The target is a bacterial RNA polymerase sigma-70 region 2 domain-containing protein.

Target sequence: MVLALSDADLVRRIGSGEDRDAEGELYRRMAPRVRLYGLRHLRDGHAADDLTQQVLITTLEALRAGRLREPEKLASFVLGTCRMTVLDLRRGAQRRARLLERFGADQLLPAPVPESQFDYEQLARCMEALRERDRTVVVMTFYDERTSADLAGFLGLSEANVRVIRHRAIHQLRQCMGTAS

Starting binder sequence: MRERAFELLFEAFRVRFRRARFFLSQRGIRISYEELFIRFLGIFGHWYGNLERFIEKHPGKLTPEDRRDLAEIIAEQVSRDIRAIVRRALRRS

A model of the two together, with the target as the first chain:
């Protein structure tokens, strides 16, 4: 059989630009190893799947940014990312436990947003109720992934003003949604 | 003080929204920008409101470290909720 690309070849190709074949091979090659790590350390199949998604996305972003300077060490980098991610999860649990002791469980952990009960039609109406500039700032921040500086230039506003508008828009959306809840 | 916690949540949301769009596009899955954005914004607004309410209920009782820890805990919940949306979009393909 023809040998697949080396780990170093994958790193170099991903680092030099868009390469869906190399990115797909990275996923296929590394996902089983990350999932196995997750099963061993998290003891939950769903958590292991979540870890796999997070680690591979983090790895892909790091490779695109050129942060792996020794391309042949891709596997070690991925496993190190797994370890750090699991440690971060454990540190998060410790932080939550400490705050729980001080403030009580029901104050820190309201129920997750239930997808089936979330009123997306109302959120869309609340978005339409925003002033046009406020809505534009919110949408362009996420859709175009623009920094406050980029958006300020596009809209003829200061960076500080963009941040103020963004905060105001989120407050207005929360109030609009919260009065319905 | 509120601005720091808000910026942490906002950054977590923005990073995750960008990653979700990229990840789905790499798999050829198309979801309307408005649907994805509305779902993510709903998650963010929900958790931002929870953070605001918690801070308001405990005036003067939260150290700067407590506020950072709260923001980090909530950012992890935002991240979890966002990943659930991505998983559902993958199953619909």
């Amino acid at each position: 059989m023809v040998l697949a690309l080396s780990d170093a070849d994958l790193v170099r190709r991903i680092g030099s630009g868009e390469d869906r074949d190399a990115e797909g091979e990275l996923y296929r090659r590394m996902a089983p190893r990350v999932r196995l790590y997750g099963l061993r350390h998290l003891r939950d199949g769903h958590a292991a799947d979540d870890l796999t998604q997070q680690v591979l996305i983090t790895t892909l972003e790091a490779l695109r940014a050129g942060r792996l300077r020794e391309p042949e060490k891709l596997a070690s980098f991925v496993l190190g990312t797994c370890r750090m991610t699991v440690l971060d999860l454990r540190r998060g649990a410790q932080r939550r436990a400490r705050l729980l002791e001080r403030f009580g469980a029901d104050q820190l952990l309201p129920a997750p947003v239930p997808e089936s009960q979330f009123d997306y039609e109302q959120l869309a109406r609340c978005m339409e109720a925003l002033r046009e500039r406020d809505r534009t700032v919110v949408v362009m921040t996420f859709y175009d992934e623009r920094t406050s500086a980029d958006l300020a230039g596009f809209l003829g506003l200061s960076e500080a003003n963009v941040r103020v508008i963004r905060h105001r828009a989120i407050h207005q959306l929360r109030q609009c949604m919260g009065t319905a809840s | 003080m509120r601005e720091r916690a808000f910026e942490l949540l906002f950054e977590a949301f923005r990073v995750r929204f960008r990653r979700a769009r990229f990840f789905l596009s790499q798999r050829g899955i198309r979801i309307s920008y408005e649907e994805l954005f509305i779902r993510f914004l709903g998650i963010f607004g929900h958790w931002y409101g929870n953070l605001e309410r918690f801070i308001e209920k405990h005036p003067g009782k939260l150290t700067p470290e407590d506020r950072r820890d709260l923001a980090e805990i909530i950012a992890e919940q935002v991240s979890r909720d966002i990943r659930a949306i991505v998983r559902r979009a993958l199953r619909r393909s």

All structures and binding outcomes described here are computed predictions, and none comes from an experiment.

The first variant, Y33R, is predicted to bind better than the starting design. In binder helix 2, the tyrosine packs against target Y143. The arginine keeps that packing and adds a hydrogen bond to the backbone of the same residue, which plausibly explains the gain. This variant becomes the reference, the best design so far, on which later swaps are made.

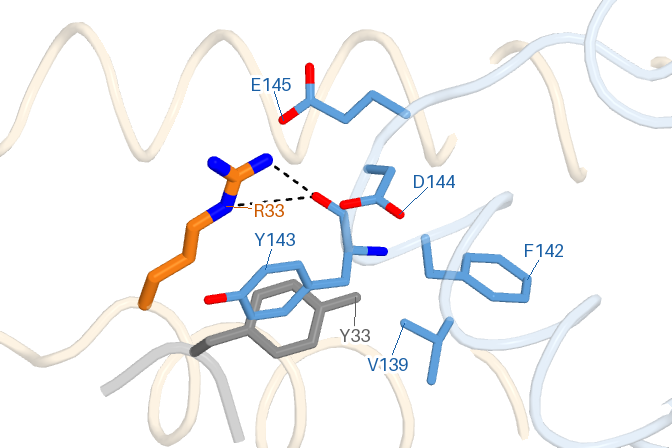
Y33R near target Y143 and E145, with the old side chain in gray, the new one in orange and target residues in blue. Only one of the repeated predictions is pictured each time, with dashes for its possible hydrogen bonds; only those that persist from model to model count as bonds in the text.

R19K/R21L/F37L is a poorer predicted binder and is dropped. In binder helix 1, K19 lacks the arginine's hydrogen bond to target Q54, and L21 cannot keep the salt bridge to target E145. In helix 2, the smaller L37 still meets target V139, F142 and Y143 but no longer reaches M127 or V138. Any of these losses could contribute.

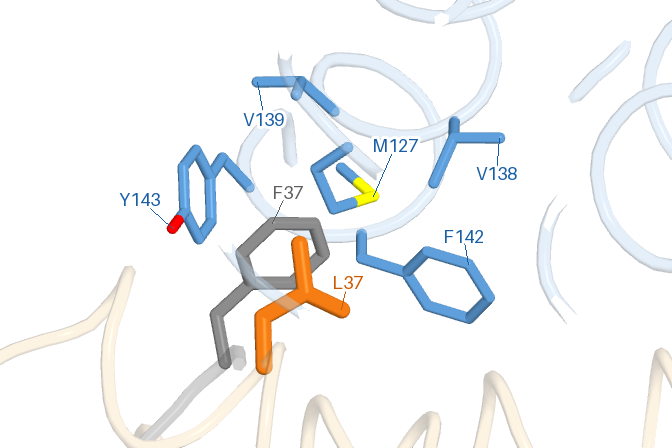
F37L with target M127, V138, V139, F142 and Y143.

E7W/S25Q/D69E comes out behind in the prediction and is discarded. In the reference, binder E7 and D69 form salt bridges with target R166 and R95, respectively, while S25 has no persistent partner. Tryptophan cannot pair with an arginine's charge as E7 does, but the variant yields no reliable bound model, so the cause remains open.

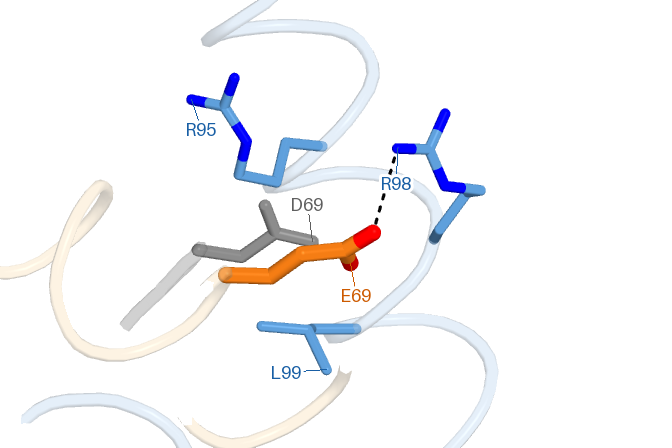
D69E with target R95, R98 and L99.

With R18Q/F22Y/D69N, predicted binding is essentially unchanged, and the reference stands. Binder Q18 replaces salt bridges to target E61 and E145 with a hydrogen bond to E145. Y22 gives up target Y27 and I57, stays on L60 and hydrogen-bonds to R64. N69, in helix 3, keeps its packing but loses the salt bridge to target R95. The new hydrogen bonds may offset the lost charge pairs.

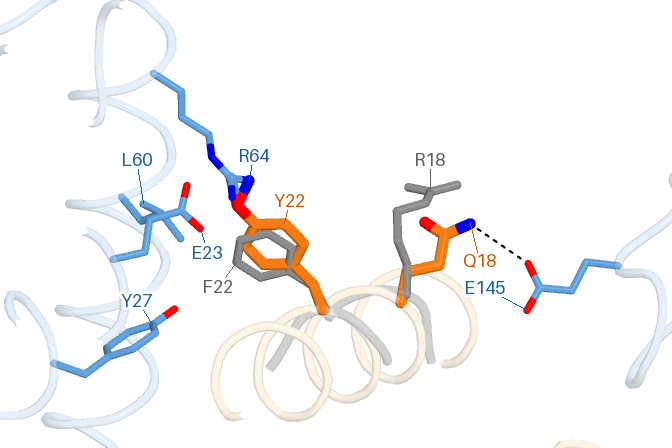
F22Y and R18Q with target L60, R64 and E145, the old binder superimposed on the new pose.

Q26S scores level with the reference and is not adopted. The glutamine in binder helix 1 rests against target Y27, whereas the shorter serine only grazes target R20, E23 and L60. The glutamine's packing therefore seems dispensable.

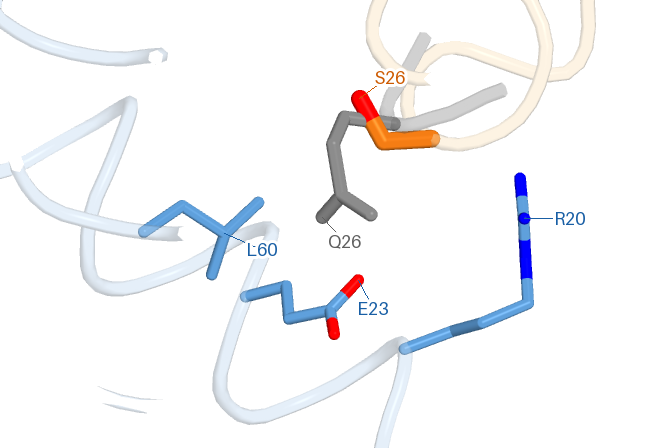
Q26S with target R20, E23 and L60, the old binder overlaid on the new pose.

E52R is predicted to destabilize the complex and is rejected. The glutamate in binder helix 2 lies just within reach of target H167, H171 and R174, and the arginine makes no lasting contact. Little direct contact is lost, so the likelier cost is electrostatic: a positive charge replaces a negative one beside a target arginine.

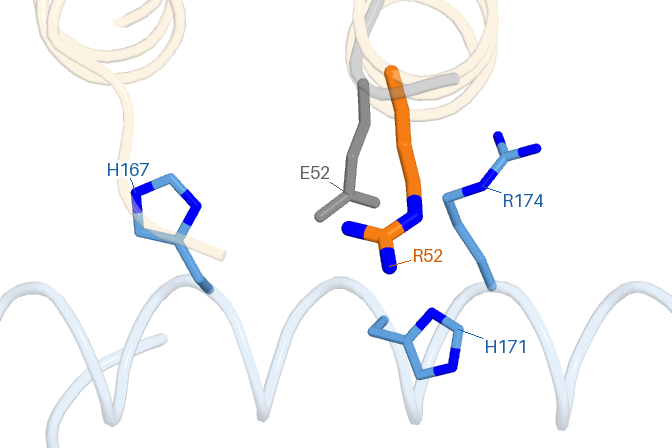
E52R with target H167, H171 and R174.

F23I/I38P/L70Q makes no appreciable difference to predicted binding and is set aside. Binder position 23 shifts from target Q53 to I57. P38 stays on target Y120 and exchanges L123 for F118, although proline usually strains a helix. Q70 keeps target L99 and trades packing on L108 for a hydrogen bond to Q107. Each position finds a replacement partner, which may explain the tolerance.

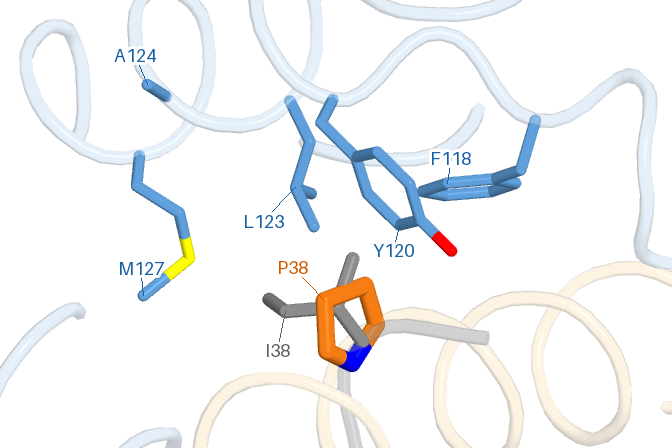
I38P with target F118, Y120, L123, A124 and M127.

G45L is predicted to bind far better and becomes the reference. The glycine in binder helix 2 offers only a backbone hydrogen bond to target R174. Leucine packs against target L123, I170, L173 and R174, apparently filling a largely hydrophobic space that glycine leaves empty. Its greater preference for helices may also help.

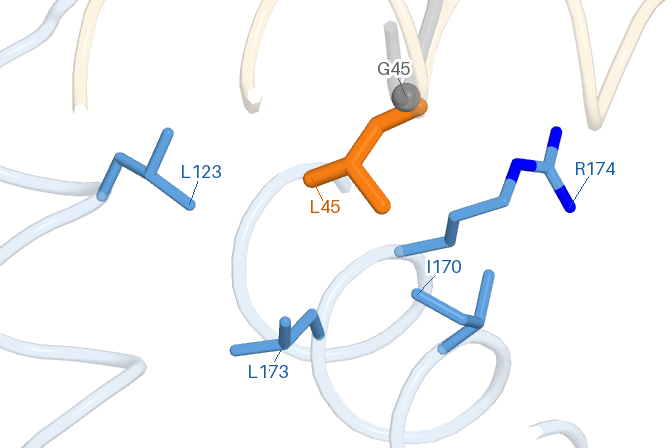
G45L with target L123, I170, L173 and R174.

By the score, F6Y/L41I/R53K/E65T is inferior, so the reference is retained. Binder Y6 packs on target H167 as the phenylalanine does, K53 leaves a positive charge near target R174, and T65 loses a marginal contact with target R98. The branched I41 no longer reaches target M127, and nearby binder L45 loses target L123. Looser hydrophobic packing is a plausible cause, though no swap is isolated here.

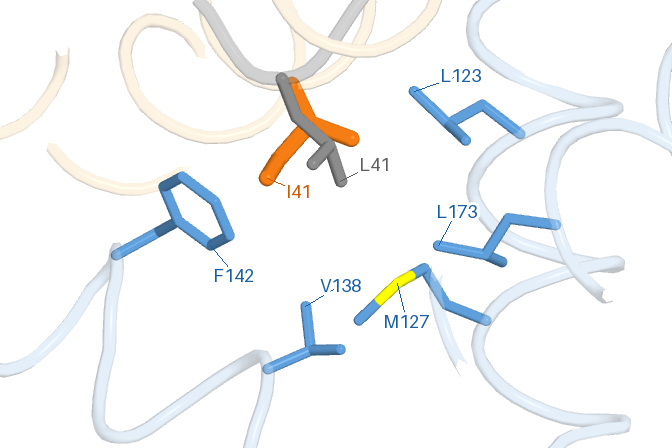
L41I with target L123, M127, V138, F142 and L173.

F23Y/Q26S/I38K is neither a better nor a poorer predicted binder and is not kept. Binder Y23 preserves the packing on target Y27 and Q53, and position 26 remains peripheral. K38 loses target A124 but still lies against Y120 and L123, presumably because the hydrocarbon stem of lysine can stand in for isoleucine.

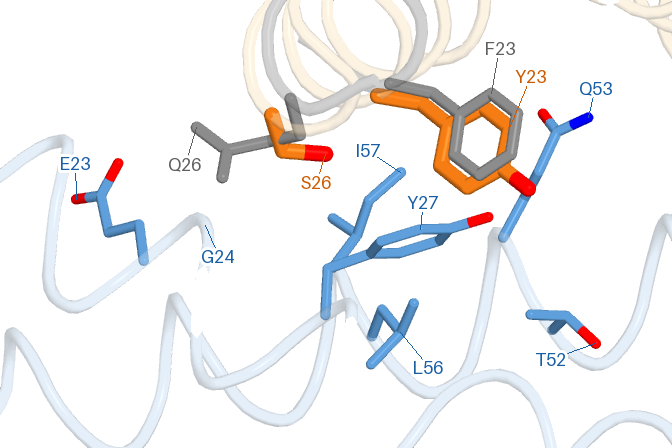
F23Y and Q26S with target E23, G24, Y27 and Q53.

For H46V the prediction is a tie, leaving the reference in place. The histidine in binder helix 2 packs on target V113, and the valine packs on target F118 instead. Both partners are nonpolar loop residues, and the exchange appears to be about even.

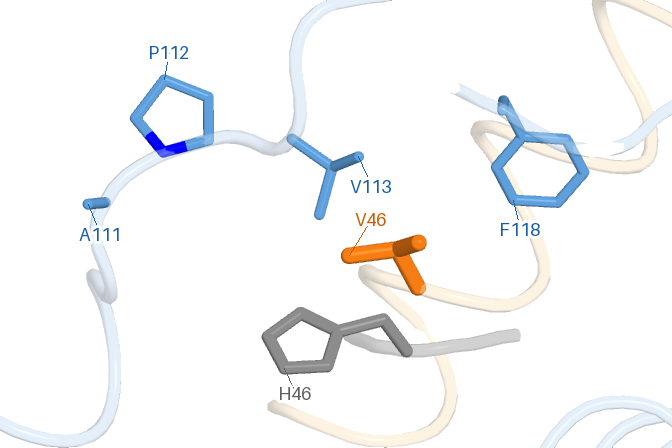
H46V with target V113 and F118.

D66E/E76I/D81E, all in binder helix 3, leaves predicted binding about the same and is not carried forward. E66 preserves the salt bridge to target R102 but loses packing on F103. I76 and E81 settle against target R96 and P112, respectively, which their predecessors only brush. These small gains and losses may cancel.

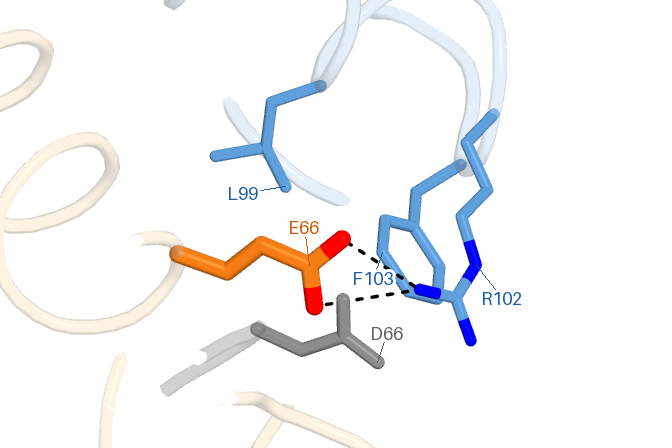
D66E with target L99, R102 and F103.

K61R/L70A/Q77D comes out ahead in the prediction and becomes the reference. In the loop before binder helix 3, R61 packs on target F103, which the lysine scarcely contacts. A70 meets target L108 in place of L99. D77 turns a glancing contact with target R96 into a salt bridge. An acid suits this arginine-rich target helix, but the benefit cannot be assigned to one swap.

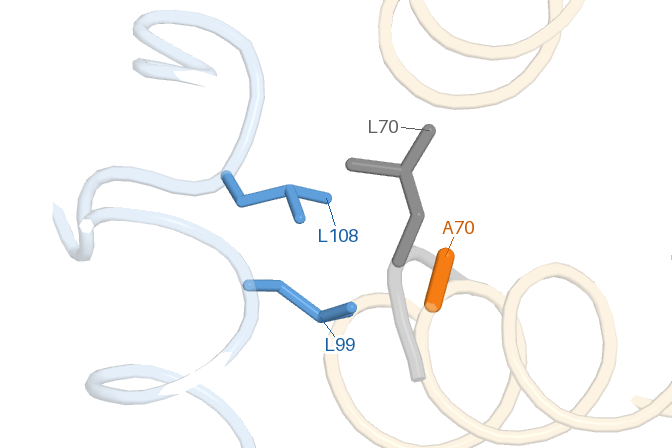
L70A with target L99 and L108.

E3P/F10Q/E34P/R39K is predicted to bind far worse and is discarded. Binder P3 loses the salt bridge to target R163, and P34 loses the hydrogen bond and most of the packing with target Y143. Q10 hydrogen-bonds to target R166 but leaves I170 and puts a polar group against F142. K39 keeps the salt bridge to target E115. The loss of an aromatic ring and of polar contacts, along with a proline in helix 2, could all contribute.

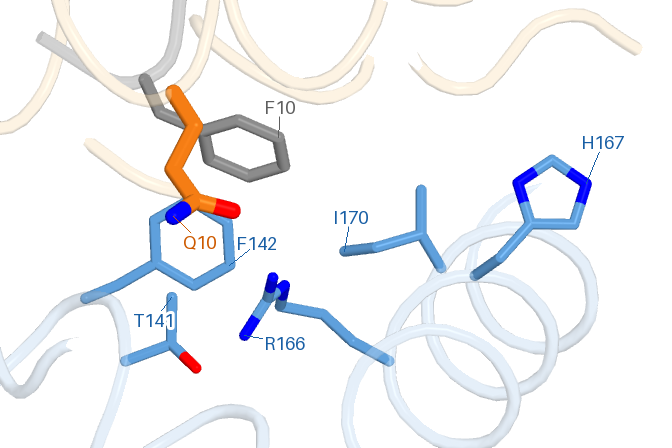
F10Q with target T141, F142, R166, H167 and I170.

F6Y alone has no clear effect on predicted binding and is not retained. In these models, neither ring holds a consistent target contact from binder helix 1, so the added hydroxyl seems to matter little. This suggests that the other swaps account for the decline with F6Y/L41I/R53K/E65T, although the reference has since changed.

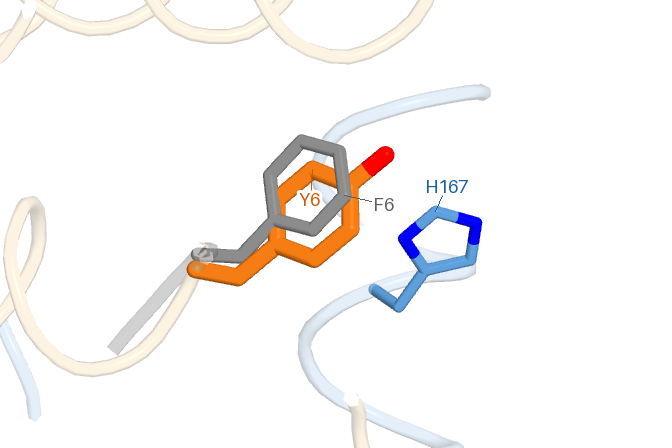
F6Y with target H167.

Q26S/R27L/W47Y/I73V is superior by the score and is adopted. Binder S26 keeps the hydrogen bond to target E23 and adds another to R64. L27 packs on target Y27, which the arginine hardly reaches. Y47 remains on target V113, while V73 retains target R95 and R96 but loses L99. Q26S alone was neutral on an earlier reference, so the gain may depend on the other swaps or on the combination.

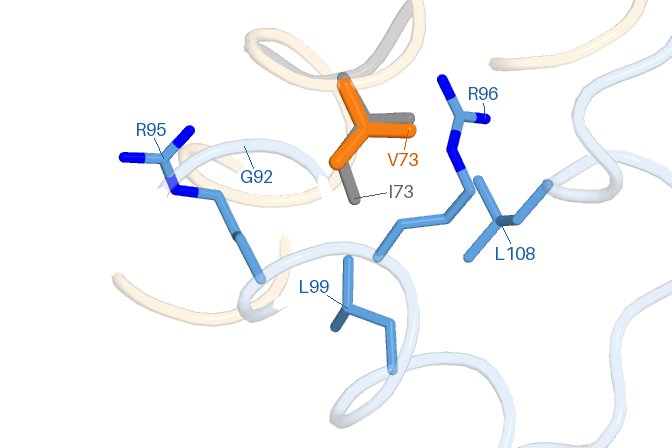
I73V with target R95, R96 and L99.

This variant is the best design overall and is predicted to bind far better than the starting one. It carries Q26S/R27L/Y33R/G45L/W47Y/K61R/L70A/I73V/Q77D.

Final binder sequence: MRERAFELLFEAFRVRFRRARFFLSSLGIRISREELFIRFLGIFLHYYGNLERFIEKHPGRLTPEDRRDAAEVIAEDVSRDIRAIVRRALRRS

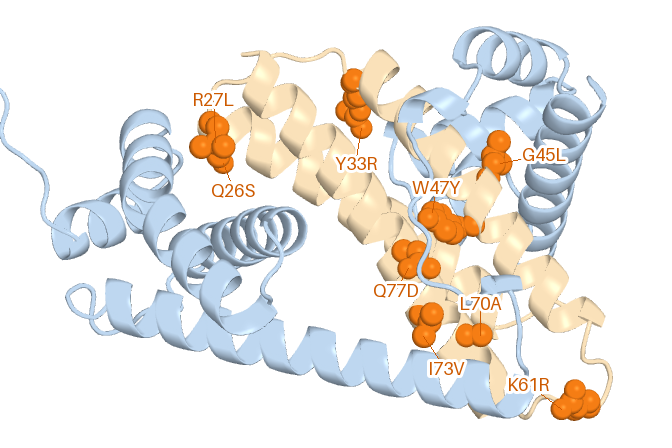
The whole final complex, with the target in pale blue, the binder in pale orange and side chains that differ from the start as orange spheres.

The predictions favor hydrophobic side chains against the target surface formed by L123, M127, F142, I170 and L173. The clearest case is leucine rather than glycine at binder position 45. Binder F10, F37, L41 and F44 cover the same surface, and variants that alter any of the first three fall behind, though always alongside other swaps. At its edge, arginine is preferred to tyrosine at binder position 33, where it can hydrogen-bond to the backbone of target Y143. Binder F22, F23 and L27 cover a separate patch around target Y27, I57 and L60, and binder F54 and R61 rest on target F103.

Around this packing, the models favor complementary charges: acids at binder positions 7, 52, 66 and 77 opposite target R166, R174, R102 and R96, respectively, and bases at 21 and 39 opposite target E145 and E115. Binder positions 6, 26, 38 and 46 appear tolerant of the swaps tried. The predictions argue against arginine at binder position 52 and, less conclusively, against smaller or polar replacements for the rings at 10 and 37.